The target was a macro domain-containing protein from Actinoplanes, of which this sequence may represent a single domain: MPVDLVDIRAGDLFAQGFPALAHGVTCVGVMDHGFRVRWPAMYDRYRARCRAGMLRLGGLMSWKAPDGLIVYNLVVAQRAGTPPDLTALRSALAAALDDAERREIRSIGLPQFGDWDVVGPVVREVAAGSSVRIVVMRS

The starting design was a 63-residue minibinder: SIFNMTKKDYIEEIKELVEELKKRGVEITFSKPLEEMSNKELADLVDDLAELLLKVEDEEEAQ

A model of the two together, with the target as the first chain:
């Protein structure tokens, strides 16, 4: 049996030194505060892609920070305040894992979001198809 | 989290959107205090303001 490639840890997502991070975003230009204030250039690009109609449910926007960190923006909701669309999450996360494999990234940090009893199994399902380790951070 | 928003979360998001719109010359007024609105009304308002901000930014790029 392969080792479970999804670990759950306590701690600050942004302080762990992951080579990549992933998180859910909306189609309408609303992104969690921690990500948008940390990388204003990423946020500006994300909003430009939203304006252009390029980010739809299940889509992915990858972005490279100045220090080389990759951030995967997983398009999983039409609107803020709604739970992630699970079909969209499967597609977006699979695309992120594919991209991470091409970049030879070995791990991705991910916050717990939504109702984790519902979201977590989907993350584990998708991760089982990849060699990339997902580390889920509980705050 | 944008996927699990409380009334406080909605109000904070609305205030940020209003500030961004104000920077771009768009003034927003509300028919009643945000604290008196239902979560559904607040969610609809976030959607409406986010969409408006995207449209305003798109018009700025077209000039």
């Amino acid at each position: 049996m392969p080792v479970d490639l999804v670990d759950i840890r306590a701690g600050d997502l942004f302080a762990q030194g992951f080579p990549a991070l992933a998180h859910g975003v909306t189609c309408v230009g609303v992104m969690d505060h921690g990500f948008r204030v940390r990388w204003p250039a990423m946020y500006d690009r994300y909003r430009a892609r939203c304006r252009a109609g390029m980010l739809r449910l299940g889509g992915l926007m990858s972005w490279k920070a100045p220090d080389g960190l990759i951030v995967y923006n997983l398009v999983v909701a039409q609107r803020a305040g709604t739970p992630p669309d699970l079909t969209a999450l499967r597609s977006a996360l699979a695309a992120a894992l594919d991209d991470a494999e091409r970049r030879e990234i070995r791990s991705i940090g991910l916050p717990q979001f939504g109702d984790w009893d519902v979201v977590g199994p989907v993350v584990r399902e998708v991760a089982a198809g990849s060699s990339v380790r997902i580390v889920v951070m509980r705050s | 989290s944008i996927f699990n928003m409380t009334k406080k979360d909605y109000i904070e998001e609305i205030k940020e959107l209003v500030e961004e719109l104000k920077k771009r010359g768009v003034e927003i007024t509300f028919s009643k205090p945000l604290e008196e609105m239902s979560n559904k009304e607040l969610a609809d308002l976030v959607d409406d303001l986010a969409e408006l901000l995207l449209k305003v930014e798109d018009e700025e790029e077209a000039q």

The site on the target combined loops around V28 to D32, V76 to P84 and Q112 to G114 with nearby strand and helix residues, and included the arginines R36, R47, R51 and R79. The binder met it with an N-terminal loop, carrying I2 and F3, and two helices. Nothing here was measured: the structures were computed, and every binding outcome was inferred from them. Each trial was compared with the baseline, the best design up to that point.

## Trial 1: position 13

E13->Y was predicted to bind far better and became the baseline. In the binder's first helix, glutamate had touched target V30 and formed a salt bridge with R36. Tyrosine lay against both and hydrogen-bonded to target Y43 and the backbone of G29 and M31. A ring with a polar tip apparently offered more than the lost charge pair.

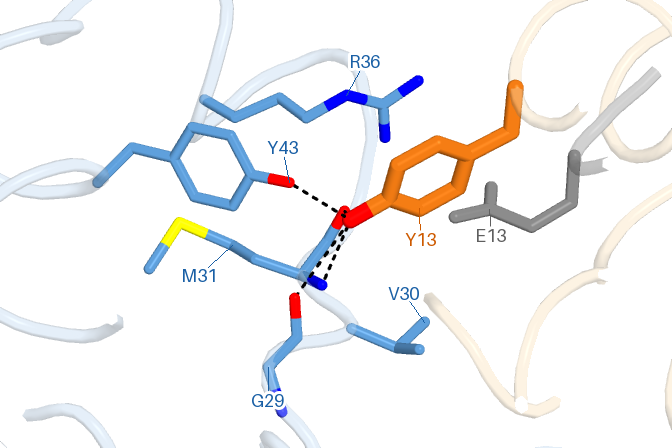
E13->Y, with the old side chain in gray, the new one in orange, and target G29, V30, M31, R36 and Y43 in blue. Each close-up shows one of several predicted models, with close polar atoms joined by dashes; only those that persist from model to model count as bonds in the text.

## Trial 2: position 16

E16->Q was predicted to bind far worse. This first-helix residue's salt bridge with target R36 became a hydrogen bond. Glutamine is about the size of glutamate but neutral, so the charge probably mattered.

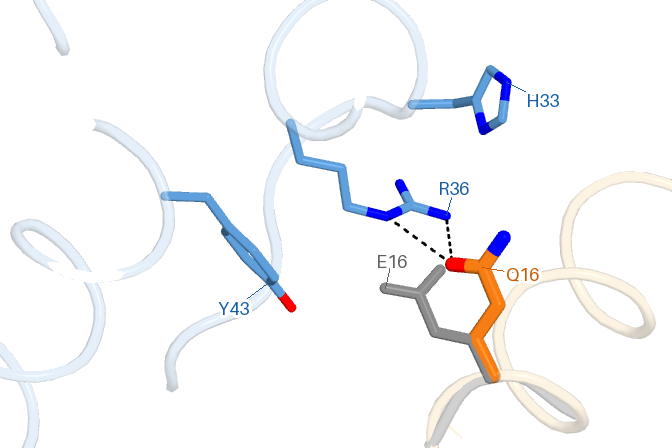
E16->Q beside target H33, R36 and Y43.

## Trial 3: position 54

With L54->Q, the design was expected to be a much weaker binder. From the second helix, leucine had nestled against target V28, R47, C50 and R51. Glutamine kept only the arginines, suggesting that a polar amide suited the nonpolar V28 and C50 poorly.

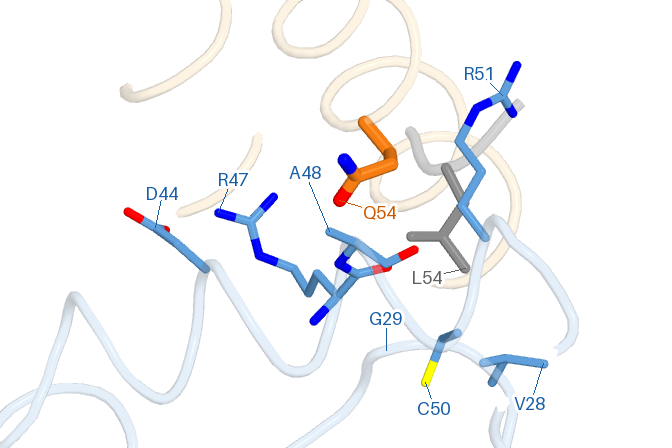
L54->Q among target V28, R47, C50 and R51.

## Trial 4: positions 47, 48 and 58

D47->V/D48->L/D58->P was predicted to bind far worse. Binder positions 47 and 48 both lost salt bridges to target R79, and 47 also lost its hydrogen bond to the target's A80 backbone. Proline may additionally have strained the second helix, although these effects could not be separated.

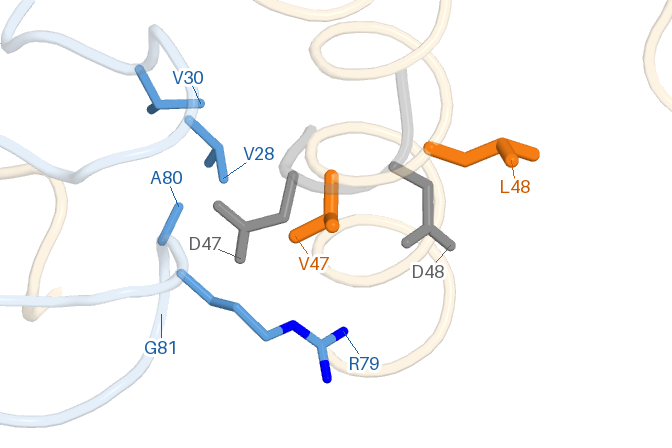
D47->V/D48->L near target R79, A80 and G81.

## Trial 5: positions 2, 47 and 48

I2->L/D47->Q/D48->W was expected to be a weaker binder. Leucine stayed against target V25, V30 and M31, much as isoleucine had. Binder Q47 still touched target R79, but W48 found no lasting partner. Losing both aspartates' salt bridges was a plausible cost.

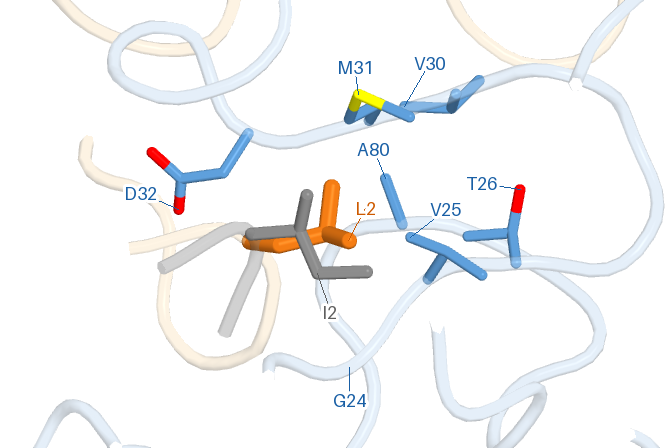
I2->L among target V25, T26, V30, M31 and A80.

## Trial 6: positions 13 and 43

Y13->K/A43->V was predicted to bind far worse. The binder could not be placed reliably, so its new contacts were unknown. Lysine would have replaced the ring with a positive charge near target R36, a likely penalty. Binder A43 had only grazed target G81.

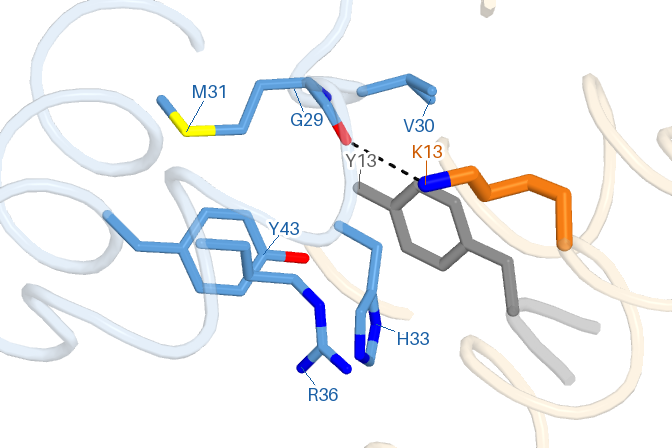
Y13->K with target G29, V30, M31, R36 and Y43.

## Trial 7: position 46

V46->I was expected to be a much weaker binder. Both side chains rested on target V30, but binder Y13 lost its hydrogen bond to the target's G29 backbone. The extra carbon may have disturbed a close fit, though the contacts hardly explained so large an effect.

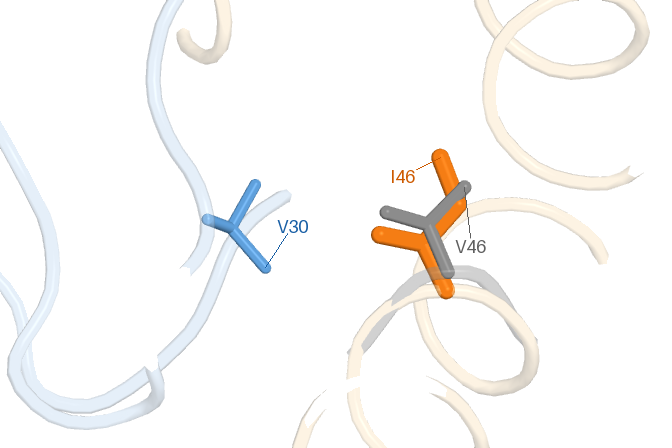
V46->I beside target V30.

## Trial 8: positions 16 and 57

With E16->R/E57->D, the design was predicted to bind far worse. No dependable model of the complex emerged. Arginine would presumably have repelled target R36, while the shorter aspartate may have struggled to reach target R47 and R51, the salt-bridge partners of binder E57.

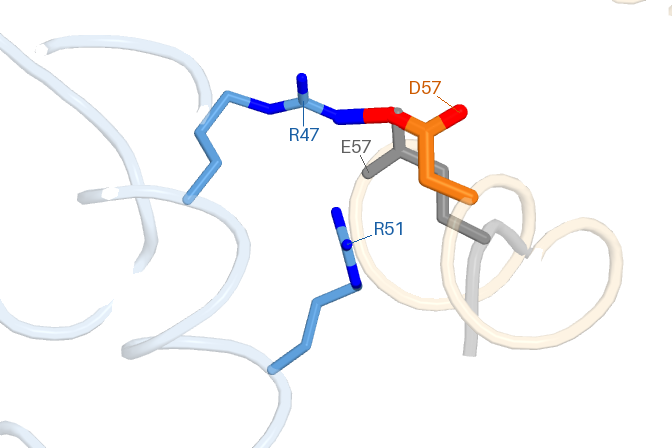
E57->D with target R47 and R51.

## Trial 9: positions 48 and 54

D48->G/L54->W was expected to be a far weaker binder. Glycine gave up the salt bridge to target R79, and its flexibility may have loosened the helix. Tryptophan retained target V28, C50 and R51 but lost R47, so its bulk brought no new partners.

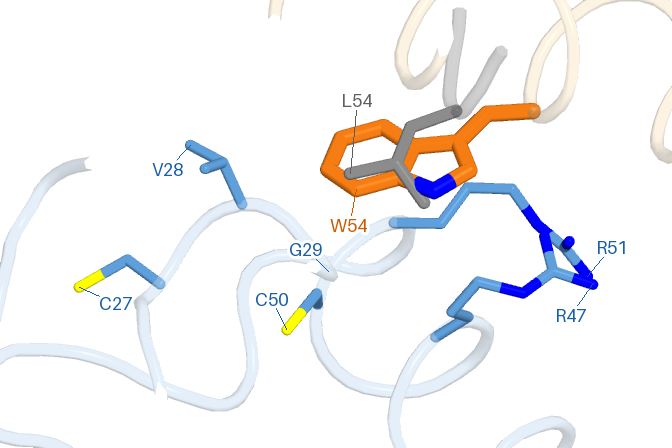
L54->W among target V28, R47, C50 and R51.

## Trial 10: positions 13 and 54

Y13->E/L54->Y was predicted to bind much worse. The modelled arrangement was too uncertain to interpret. Undoing the change from trial 1 probably contributed, leaving the effect of binder Y54 unresolved.

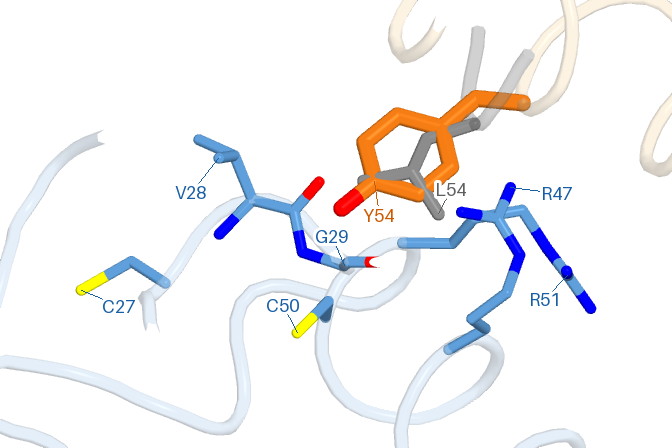
L54->Y with target V28, R47, C50 and R51.

## Trial 11: position 57

E57->Q was expected to be a far weaker binder. Glutamate, late in the second helix, had paired with both target R47 and R51, whereas glutamine managed only a hydrogen bond to R47. As at binder position 16, a neutral amide seemed a poor substitute for an acid.

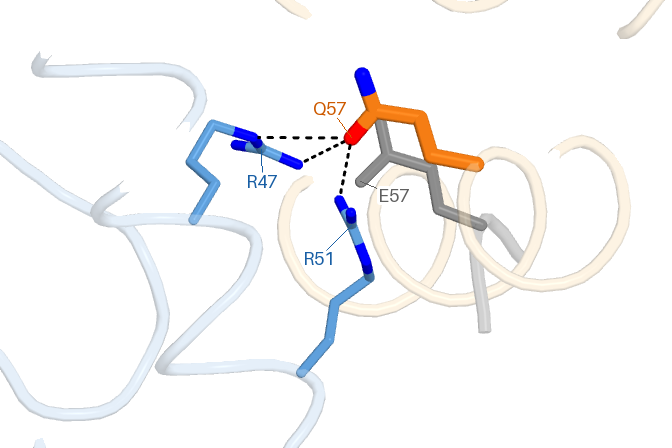
E57->Q beside target R47 and R51.

## Trial 12: positions 13, 47 and 54

Y13->E/D47->N/L54->Y was predicted to bind far worse. Binder E13 regained its salt bridge with target R36 but forfeited the tyrosine's hydrogen bonds and packing. Binder N47 kept the hydrogen bond to target A80, without the charge pair to R79. Binder Y54 added hydrogen bonds to the target backbone at V28 and G29, which evidently did not compensate.

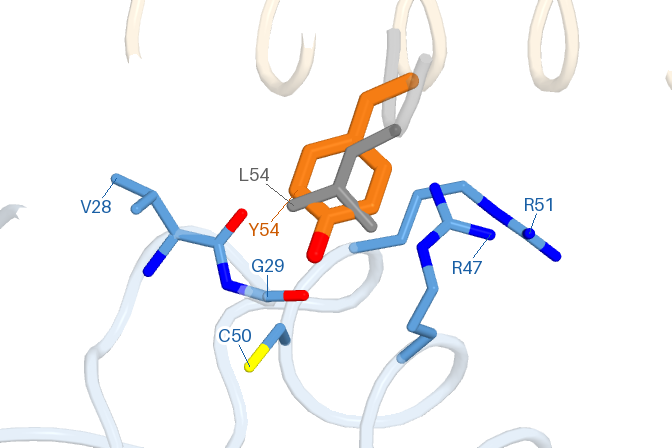
L54->Y near target V28, G29, R47, C50 and R51.

## Trial 13: positions 13 and 47

Y13->M/D47->M was expected to be a much weaker binder. Binder M13 touched only target V30, while M47 leaned on target V28 and R79. Both positions lost their hydrogen bonds, and 47 its salt bridge, suggesting that nonpolar contact alone was insufficient at one or both.

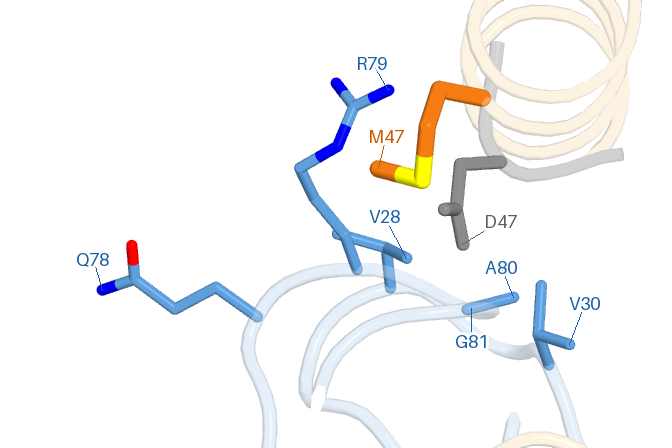
D47->M near target V28, R79 and A80.

## Trial 14: positions 3 and 58

F3->W/D58->A was predicted to bind better, and both changes entered the baseline. In the binder's loop, tryptophan retained target V76, A77, P84 and F113, exchanged P83 for G24, and added hydrogen bonds to the backbone of A80 and T82. Binder position 58 only brushed target R51 before and after. The new bonds may have helped, but so may alanine's preference for helices.

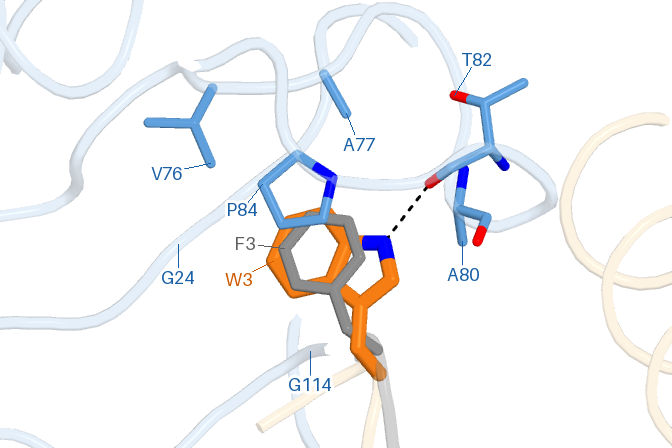
F3->W among target G24, V76, A77, A80, T82 and P84.

## Trial 15: positions 3, 39 and 47

W3->F/N39->K/D47->N was expected to be a stronger binder and became the baseline, with binder Y13 and A58 retained. Phenylalanine surrendered the tryptophan's hydrogen bonds but packed against target T82 and P83. Binder D47 had no salt bridge to target R79 in the preceding baseline, so removing its charge perhaps cost little. Asparagine kept the hydrogen bond to target A80, lost one to G81 and reached V28. Binder position 39 had no consistent contact either way, and no single change could be credited.

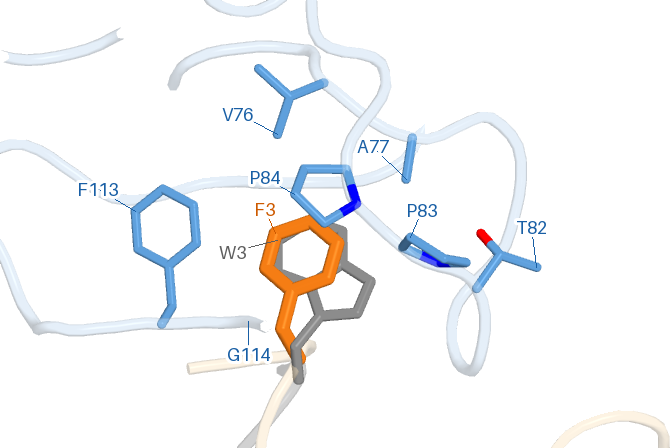
W3->F among target V76, A77, T82, P83, P84 and F113.

## Trial 16: positions 43, 46 and 57

A43->W/V46->Y/E57->W was predicted to bind far worse. Binder W43 gained contacts along the target loop from R79 to T82, and binder Y46 met target V30 and A80. Binder W57 lay against target D44, R47 and A48, but the salt bridges to R47 and R51 were gone. That loss, echoing trial 11, may have outweighed the added packing.

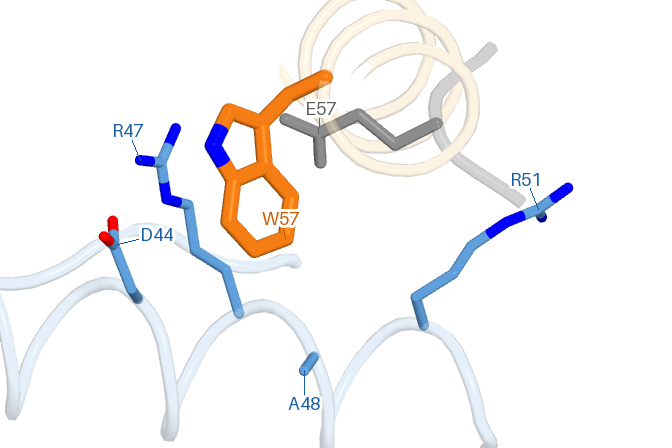
E57->W beside target D44, R47, A48 and R51.

## Trial 17: positions 50 and 54

With A50->H/L54->M, the design was expected to be a weaker binder. Where alanine had skimmed target V28 to V30, histidine pressed on G29 and V30 and hydrogen-bonded to the G29 backbone. Methionine lost leucine's contact with target R47, and binder N47 lost target V28. Either crowding or a poorer methionine fit could have been responsible.

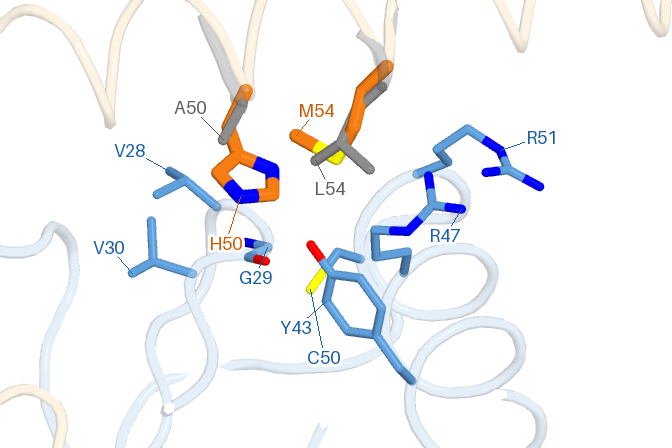
A50->H/L54->M near target V28, G29, V30, R47, C50 and R51.

## Trial 18: positions 4 and 50

N4->L/A50->F was predicted to bind far worse. In the binder's loop, leucine could not reproduce asparagine's hydrogen bond to the target's Q112 backbone. Phenylalanine covered target V28, G29, V30 and R47, but binder D48 lost its salt bridge to target R79, hinting that the ring had shifted the helix.

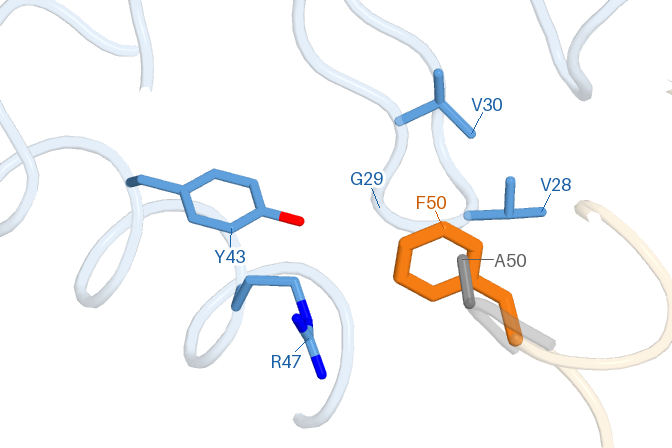
A50->F beside target V28, G29, V30, Y43 and R47.

## The resulting design and its interface

The best design overall came from trial 15 and was predicted to bind far better than the start, differing from it by E13->Y/N39->K/D47->N/D58->A.

Its sequence was: SIFNMTKKDYIEYIKELVEELKKRGVEITFSKPLEEMSKKELADLVNDLAELLLKVEAEEEAQ

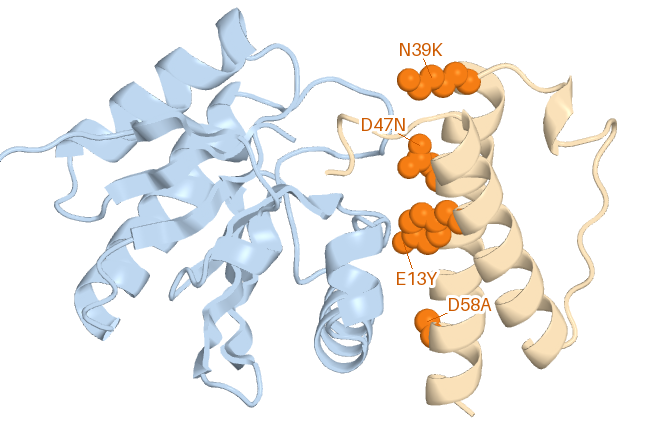
The whole final complex, with the target in pale blue, the binder in pale orange and the side chains that differ from the start as orange spheres.

The predictions most clearly favored, on the binder, a tyrosine at 13 to combine packing with hydrogen bonds, glutamate at 16 facing target R36, glutamate at 57 facing target R47 and R51, leucine at 54 against target V28 and C50, and valine over isoleucine at 46.

Less directly, they favored nonpolar or aromatic side chains at binder positions 2 and 3, hydrogen-bonding ones at 4 and 47, and an acid at 48 near target R79. They argued against neutralizing the glutamates at 16 and 57 or replacing Y13 or L54. Designs with bulky residues at binder positions 43, 46 or 50 also fared worse in the predictions, even when those residues gained contacts.